The target is a DUF1311 domain-containing protein from Betaproteobacteria.

Target sequence: MQACHDKADTQYDMNRCAGQDYELAERALNQVYRAVLARHAEDALLVQKLRAAQAAWLRWRAAELAALYPEHDKRFAYGSVYPMCQAAVQAGLMRERTAQLRRWLDGVKEGDVCSGSLPLKP

Starting minibinder sequence: MNEEIEFDFDGDGAGVNLTIDELITYFQQSFAVKKYDEEFKKKNPEAFELAEKLLEKYKKYKEGDPELAKEIVEILKEFIKKVRA

Here is the predicted structure of the unmutated complex.
């Protein structure tokens, strides 16, 4: 992504760069979600709850974006930066969710009494 | 009743259950960058045709034709394949 922004001269170029970053964040999120479901596949109840949590997170993300950009005519209301800005917001939200999900792979230290069913670090 | 449909964004079995309204919201928010990208439009005219078709079918779905739900899902799947190819 840094190389794309280094060459970007116009808002059009910057929108494209933000779109590329969005796609990287989306792939990372989908990869960790898939890995989490695979890692815990023998625990059907946990998988059911993790799928439900992911669906709820997607609904929350959509609502968060709708609250940030409520106007129907996005280009008129928010200008030429809108594609870049909303993509950057989504990428940030997806990276935060990726980190949350990664705990189900990496585990937490023994003695964290509030970790619930999260796995323990080796 | 808003029926949830299992949608697998990557085709690898790791799907989520969402309604048609929620899937279209996801599409519109994800497509927003590409919507204004003239180079993408020139290289991917079929993706834009699918996007237009998707929104037209969704409009009819909202007008009270719930049988369009399956067609909307199939168009969205085809769109995702085109933009990821």

All structures and effects on binding described here were computed, and none was measured.

Trial 1 made the substitution Q29E in the binder's first helix, and the prediction was that it would bind the target worse. Q29 had packed against the target's A62 and L65, with hydrogen bonds from its side chain to the A62 backbone and from its own backbone to Q90. Glutamate traded all of this for a backbone hydrogen bond to the target's Q86. A carboxylate cannot donate a hydrogen bond as an amide can, which may explain the loss. The starting design remained the template, the best design so far and the basis for the next trial.

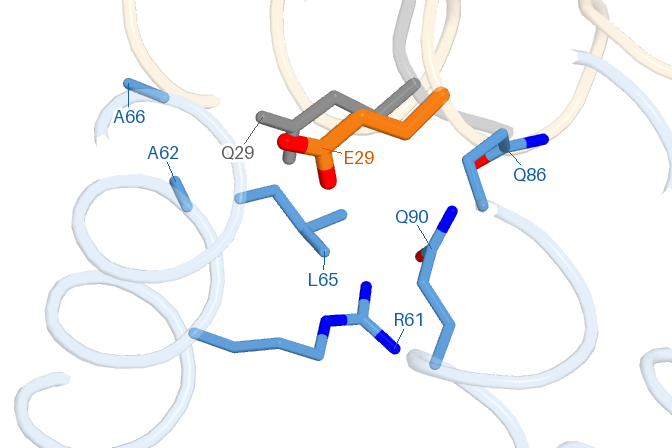
Q29E near the target's A62, L65, Q86 and Q90, with the old side chain in gray, the new one in orange and target residues in blue. Dashes in these pictures mark polar contacts in a single prediction; the text goes by what most predictions agree on, which may be fewer bonds.

For S30A, in trial 2, the model expected binding to rise. Serine, on the first helix, had hydrogen bonded to the target's Y22, whereas alanine packed against that residue. A small nonpolar group may sit comfortably beside the aromatic ring, and alanine also favors helices. This variant became the template.

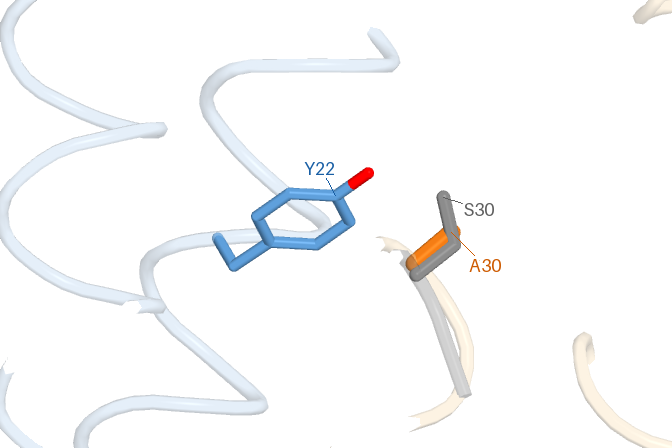
S30A beside the target's Y22.

Trial 3 tested R84N, which made for a far worse predicted binder. R84, in the fourth helix, had only grazed the target's E26 and N30, and asparagine made no lasting contact. Such faint contacts do not explain so large a drop, though a long, positive side chain near the acidic E26 may have mattered.

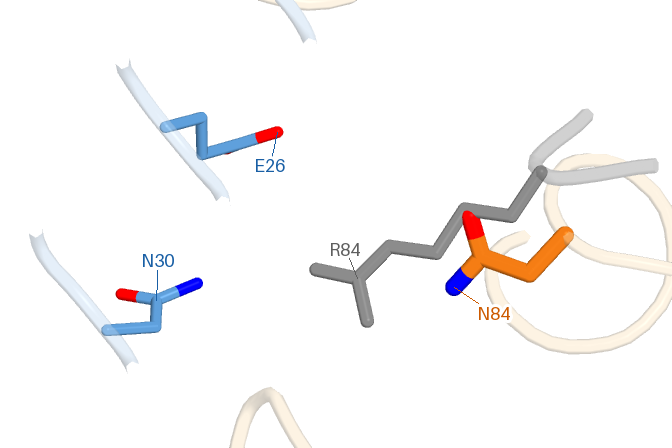
R84N with the target's E26 and N30.

With E22Q, A30N, E38R and E39D together in trial 4, predicted association was strongly disfavored relative to the template. The model could not place this binder with confidence. In the template, binder E22 had formed a salt bridge with the target's R59, which neutral glutamine cannot do. A30 had packed against the target's Y22, and E38 and E39 had sat by its Y12. No single substitution could be blamed.

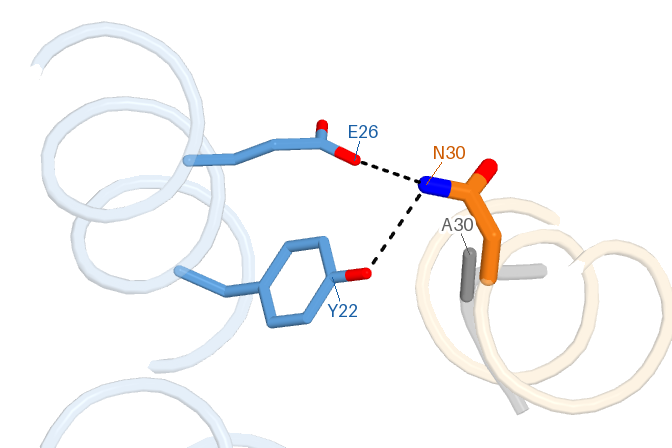
A30N near the target's Y22 and E26.

When K34M was modeled in trial 5, the complex was greatly destabilized. K34, on the first helix, had formed a salt bridge with the target's E23, and without it no reliable binding arrangement emerged. Methionine has similar reach but no charge, so the charge was probably what counted.

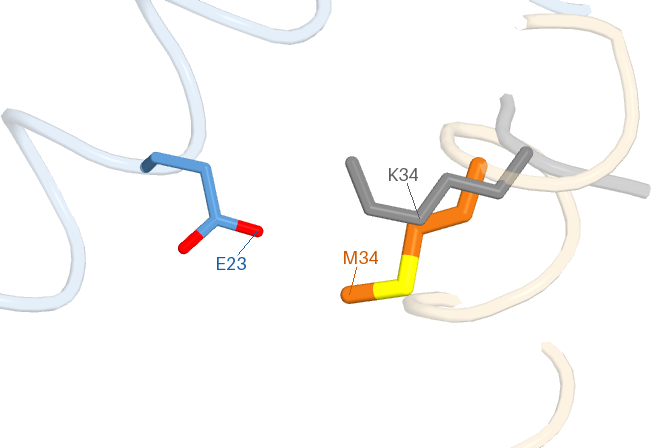
K34M beside the target's E23.

Introduced in trial 6, A30I was predicted to impair binding severely. Where alanine had packed against the target's Y22, isoleucine only brushed Y22 and E26. Next door, binder Q29 lost its hydrogen bonds to the target's A62 and Q90 and its packing on L65. The bulky, branched side chain seems to have kept the helix from settling into place.

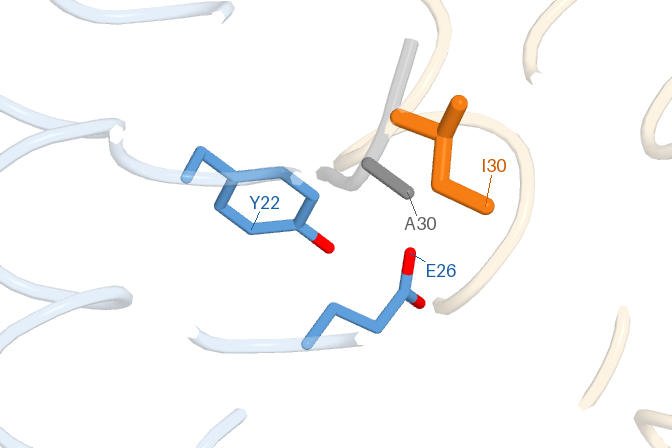
A30I near the target's Y22 and E26.

Trial 7's substitution, D37P, was expected to make the design bind far worse. D37, in the loop after the first helix, had hydrogen bonded to and packed against the target's Y12 while forming a salt bridge with R16. With proline, the binder's position became uncertain. Proline removes the carboxylate and restricts the backbone, and either could have been responsible.

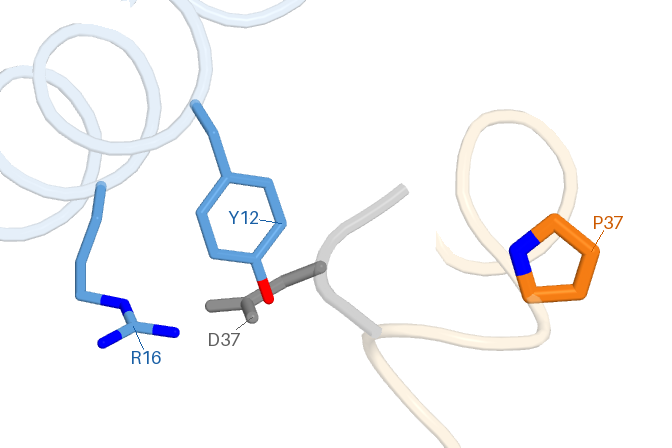
D37P, laid onto the earlier design's pose, with the target's Y12 and R16.

For A30L, in trial 8, the model expected binding to fall. Leucine still packed against the target's Y22, but binder Q29 lost its hydrogen bond to Q90, V33 its packing on P83, and D37 its salt bridge with R16. Leucine fared less badly than isoleucine, yet both suggested little spare room here. The template kept alanine.

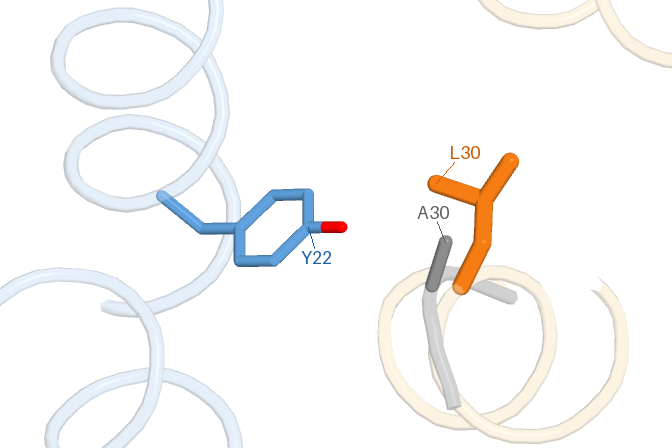
A30L beside the target's Y22.

Trial 9 combined E6D, D12N, N17V and A30S, which made for a better predicted binder. On the binder's first strand, the shorter D6 kept the salt bridge with the target's R51. In the following loop, N12 still packed against the target's R34 but gave up the salt bridge with it. On the second strand, V17 kept a backbone hydrogen bond to the target's R59, and the restored S30 packed against Y22.

Elsewhere, binder E4 lost its salt bridge with the target's R59, and V33 its packing on P83, so the contacts do not explain the gain. Valine's preference for strands may have helped, but no substitution was isolated. All four passed into the template.

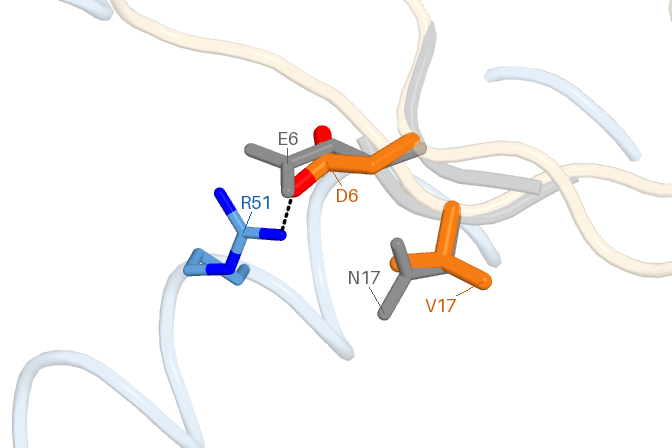
N17V and E6D with the target's R51.

With E39K, in trial 10, predicted association was on par with the template. Both glutamate and lysine, in the binder's second helix, made only glancing contact with the target's Y12. Charge seemed to matter little there, and the template kept E39.

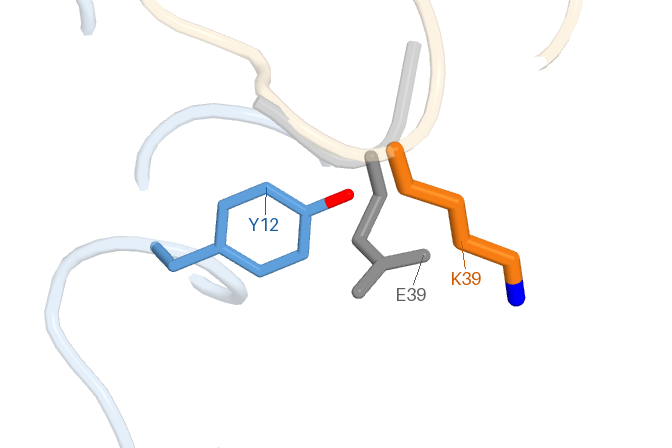
E39K near the target's Y12.

When D10G, A14N, L18A and E39D were modeled together in trial 11, the complex was greatly destabilized. No trustworthy placement was found. In the template, the loop residue D10 had hydrogen bonded to the target's N30, A14 had packed against its Y33 and R34, and L18 against its A55, while E39 had hardly reached Y12. Trimming side chains and making a small packing residue polar could each have been costly, but the effects could not be separated.

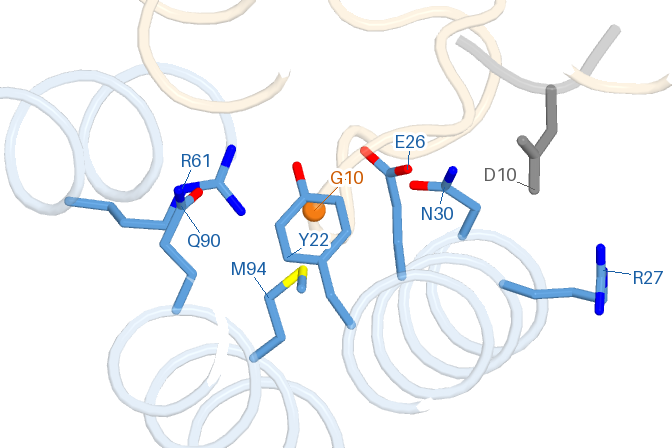
D10G, laid onto the earlier design's pose, with target residues including E26, R27 and N30.

Introduced in trial 12, F9L was predicted to improve binding. Phenylalanine, in the loop between the binder's strands, had packed against the target's L58, while leucine only skimmed L58 and N30. The gains came elsewhere: binder D10 now packed against the target's R34, A14 against N30, and Y26 against L58, although V16 lost its packing on A55. The smaller side chain may have let its neighbors settle closer. L9 joined the template.

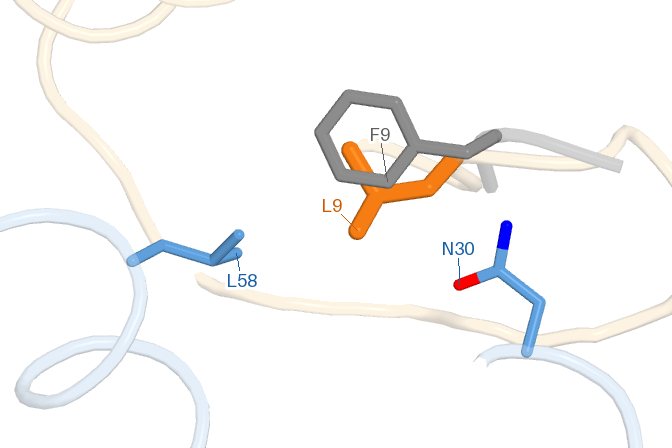
F9L near the target's N30 and L58.

Trial 13 made A51S, and the design was predicted to bind about as before. Neither residue, in the binder's third helix, kept any contact with the target, which fits the lack of effect. The template was unchanged.

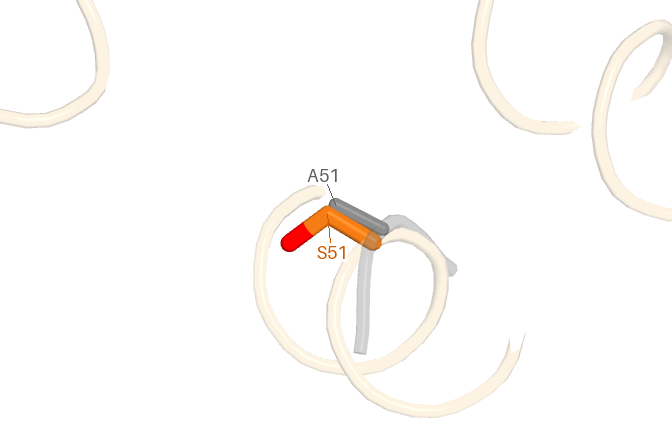
A51S, with no target residue close enough to be drawn.

For E39K, tried on the newer template in trial 14, the model expected binding to hold. Here E39 had packed against the target's Y12 and made a backbone hydrogen bond to it. Lysine kept only the packing. Both side chains have a hydrocarbon stretch that can lie against a ring, perhaps explaining the tolerance. E39 stayed.

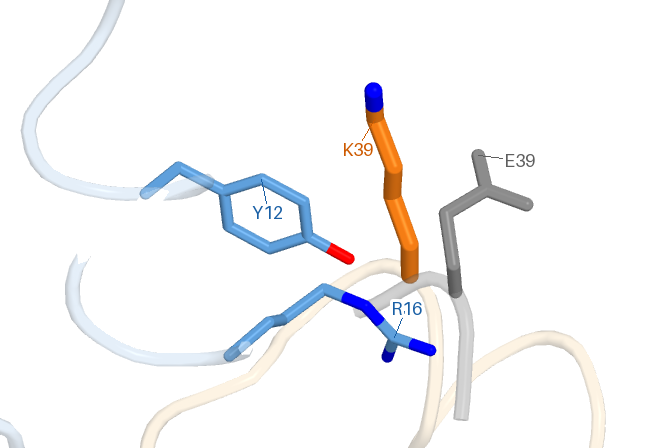
E39K with the target's Y12 and R16.

Trial 15 brought together N12Y, G13Y, G15S and V33L, making for a far worse predicted binder. The model could not settle on a convincing complex. Binder N12 and G13 had lain by the target's R34, the G15 backbone had hydrogen bonded to its Y33 and R51, and V33 had packed against its G19 and P83. Every substitution added bulk, so crowding is plausible, though its source is unknown.

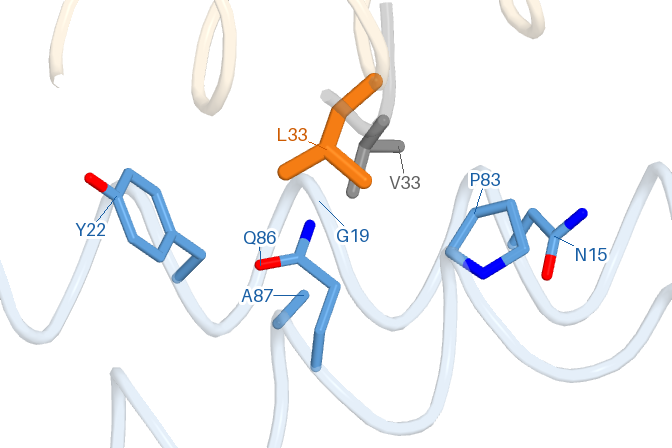
V33L among target residues including G19, Y22, P83 and A87.

With V16A, V17A, Y26K and K34Y in trial 16, predicted association was strongly disfavored relative to the template. This binder also lacked a dependable placement. V16 had packed against the target's Y33, Q54 and L58, whereas V17 had made only light contact. Binder Y26 had hydrogen bonded to the target's E26 and packed against L58, and K34 had paired with E23. Losing lysine 34 had been damaging alone in trial 5, so the cost of the other substitutions stayed unclear.

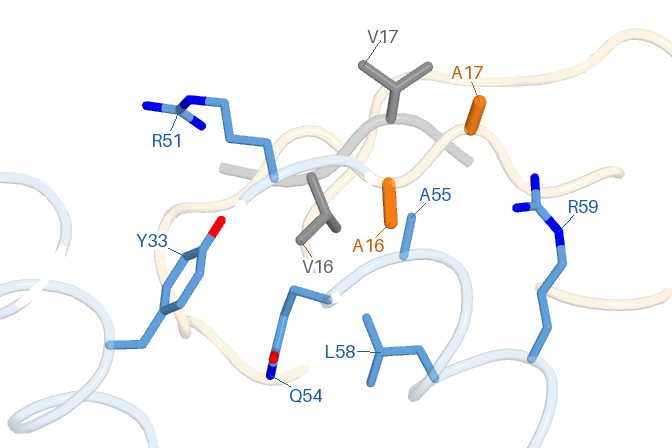
V16A and V17A with target residues including Y33, Q54, A55 and L58.

When N12H, V33L, D37H and E39D were modeled in trial 17, the complex was greatly destabilized. H12 still packed against the target's R34, but L33 shifted from the target's G19 and P83 to Y22 and A87. H37 lost the hydrogen bond to the target's Y12 and the salt bridge with R16, and D39 lost steady contact altogether. Binder Q29 also lost its hydrogen bonds. The first helix and the loop after it appear to have been displaced, though no one substitution could be singled out.

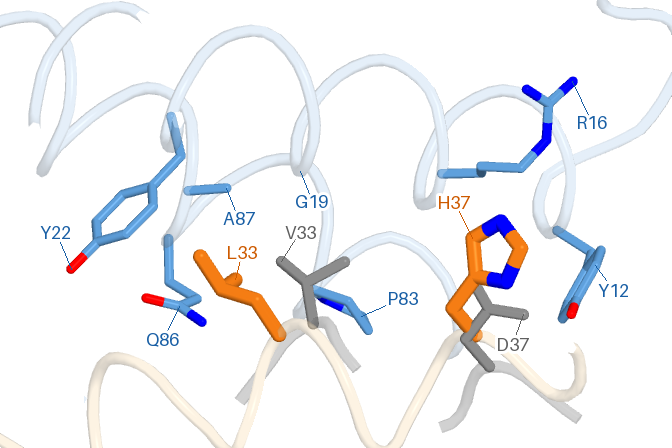
V33L and D37H with target residues including Y12, R16, Y22, P83 and A87.

Introduced together in trial 18, D6Y, G15E, V17T and E38Y were predicted to impair binding severely. Y6 lost the salt bridge with the target's R51. E15 formed one in its place and kept the backbone hydrogen bond to the target's Y33, but lost the one to R51. T17 remained marginal, and Y38 gained packing and a backbone hydrogen bond with the target's Y12. Meanwhile, binder Q29 lost its hydrogen bonds and its packing on L65. The new contacts apparently could not offset those lost, and the template stood.

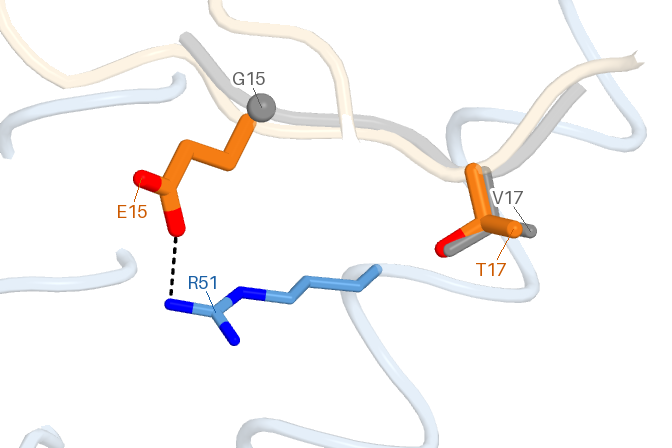
G15E and V17T with the target's R51.

Trial 19 returned to Q29E, and the design was predicted to bind worse than the template. This time glutamate kept the packing on the target's A62 and L65 and the backbone hydrogen bond to Q90, and even gained a salt bridge with R61. Binder S30 lost its hydrogen bond to the target's Y22. As in trial 1, the hydrogen bond to the A62 backbone disappeared, suggesting that a donor is worth more here than a charge. Q29 was retained.

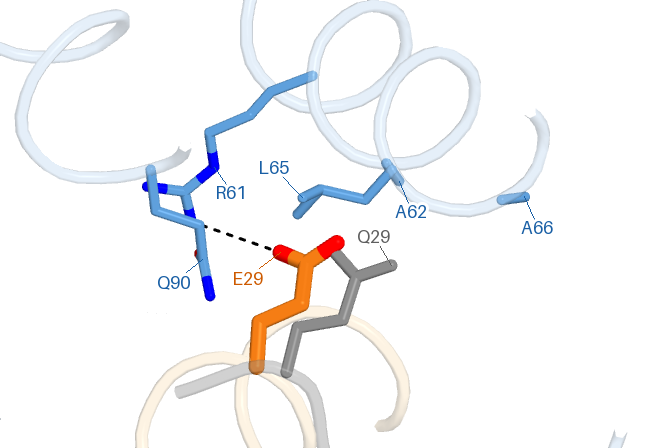
Q29E with the target's R61, A62, L65, A66 and Q90.

The best design overall came from trial 12. It carried E6D, F9L, D12N and N17V, with position 30 back at its original serine. Its modeled interface was confident, and it was predicted to bind far better than the starting design.

Final sequence: MNEEIDFDLDGNGAGVVLTIDELITYFQQSFAVKKYDEEFKKKNPEAFELAEKLLEKYKKYKEGDPELAKEIVEILKEFIKKVRA

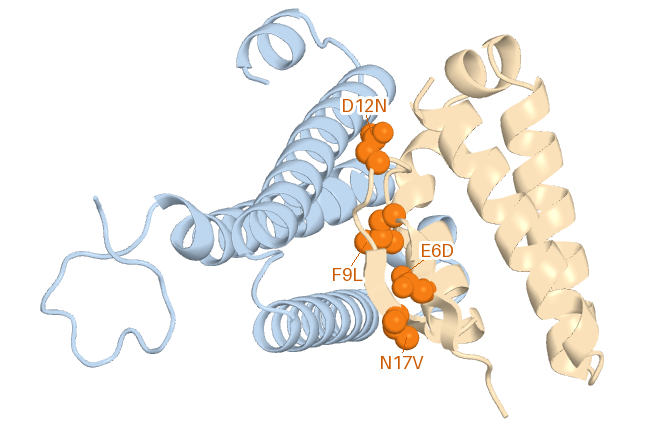
The whole final complex, with the target in pale blue, the binder in pale orange and the side chains that differ from the start as orange spheres.

The predictions favor a binder whose first helix and following loop lie closely against this target. Binder position 29 wants glutamine, to donate a hydrogen bond to the target's A62 backbone, and position 30 wants a small residue, alanine or serine, beside the target's Y22. They also favor lysine at 34 opposite the target's E23, aspartate at 37 for its Y12 and R16, and arginine at 84, which formed a salt bridge with its E26 in the final complex. At binder position 9, leucine was preferred to phenylalanine.

Other positions were changed only in groups, so the case for them is weaker. The favored design used acidic side chains at binder positions 6, 10 and 22 against the target's R51, R34 and R59. Its G15 backbone hydrogen bonded to the target's Y33 and R51, while A14, V16, L18, Y26 and V33 supplied packing. Binder position 39 tolerated lysine, and 51 tolerated serine. The predictions argue against glutamate at 29, bulk at 30, proline at 37, and removing the positive charge at 34 or 84.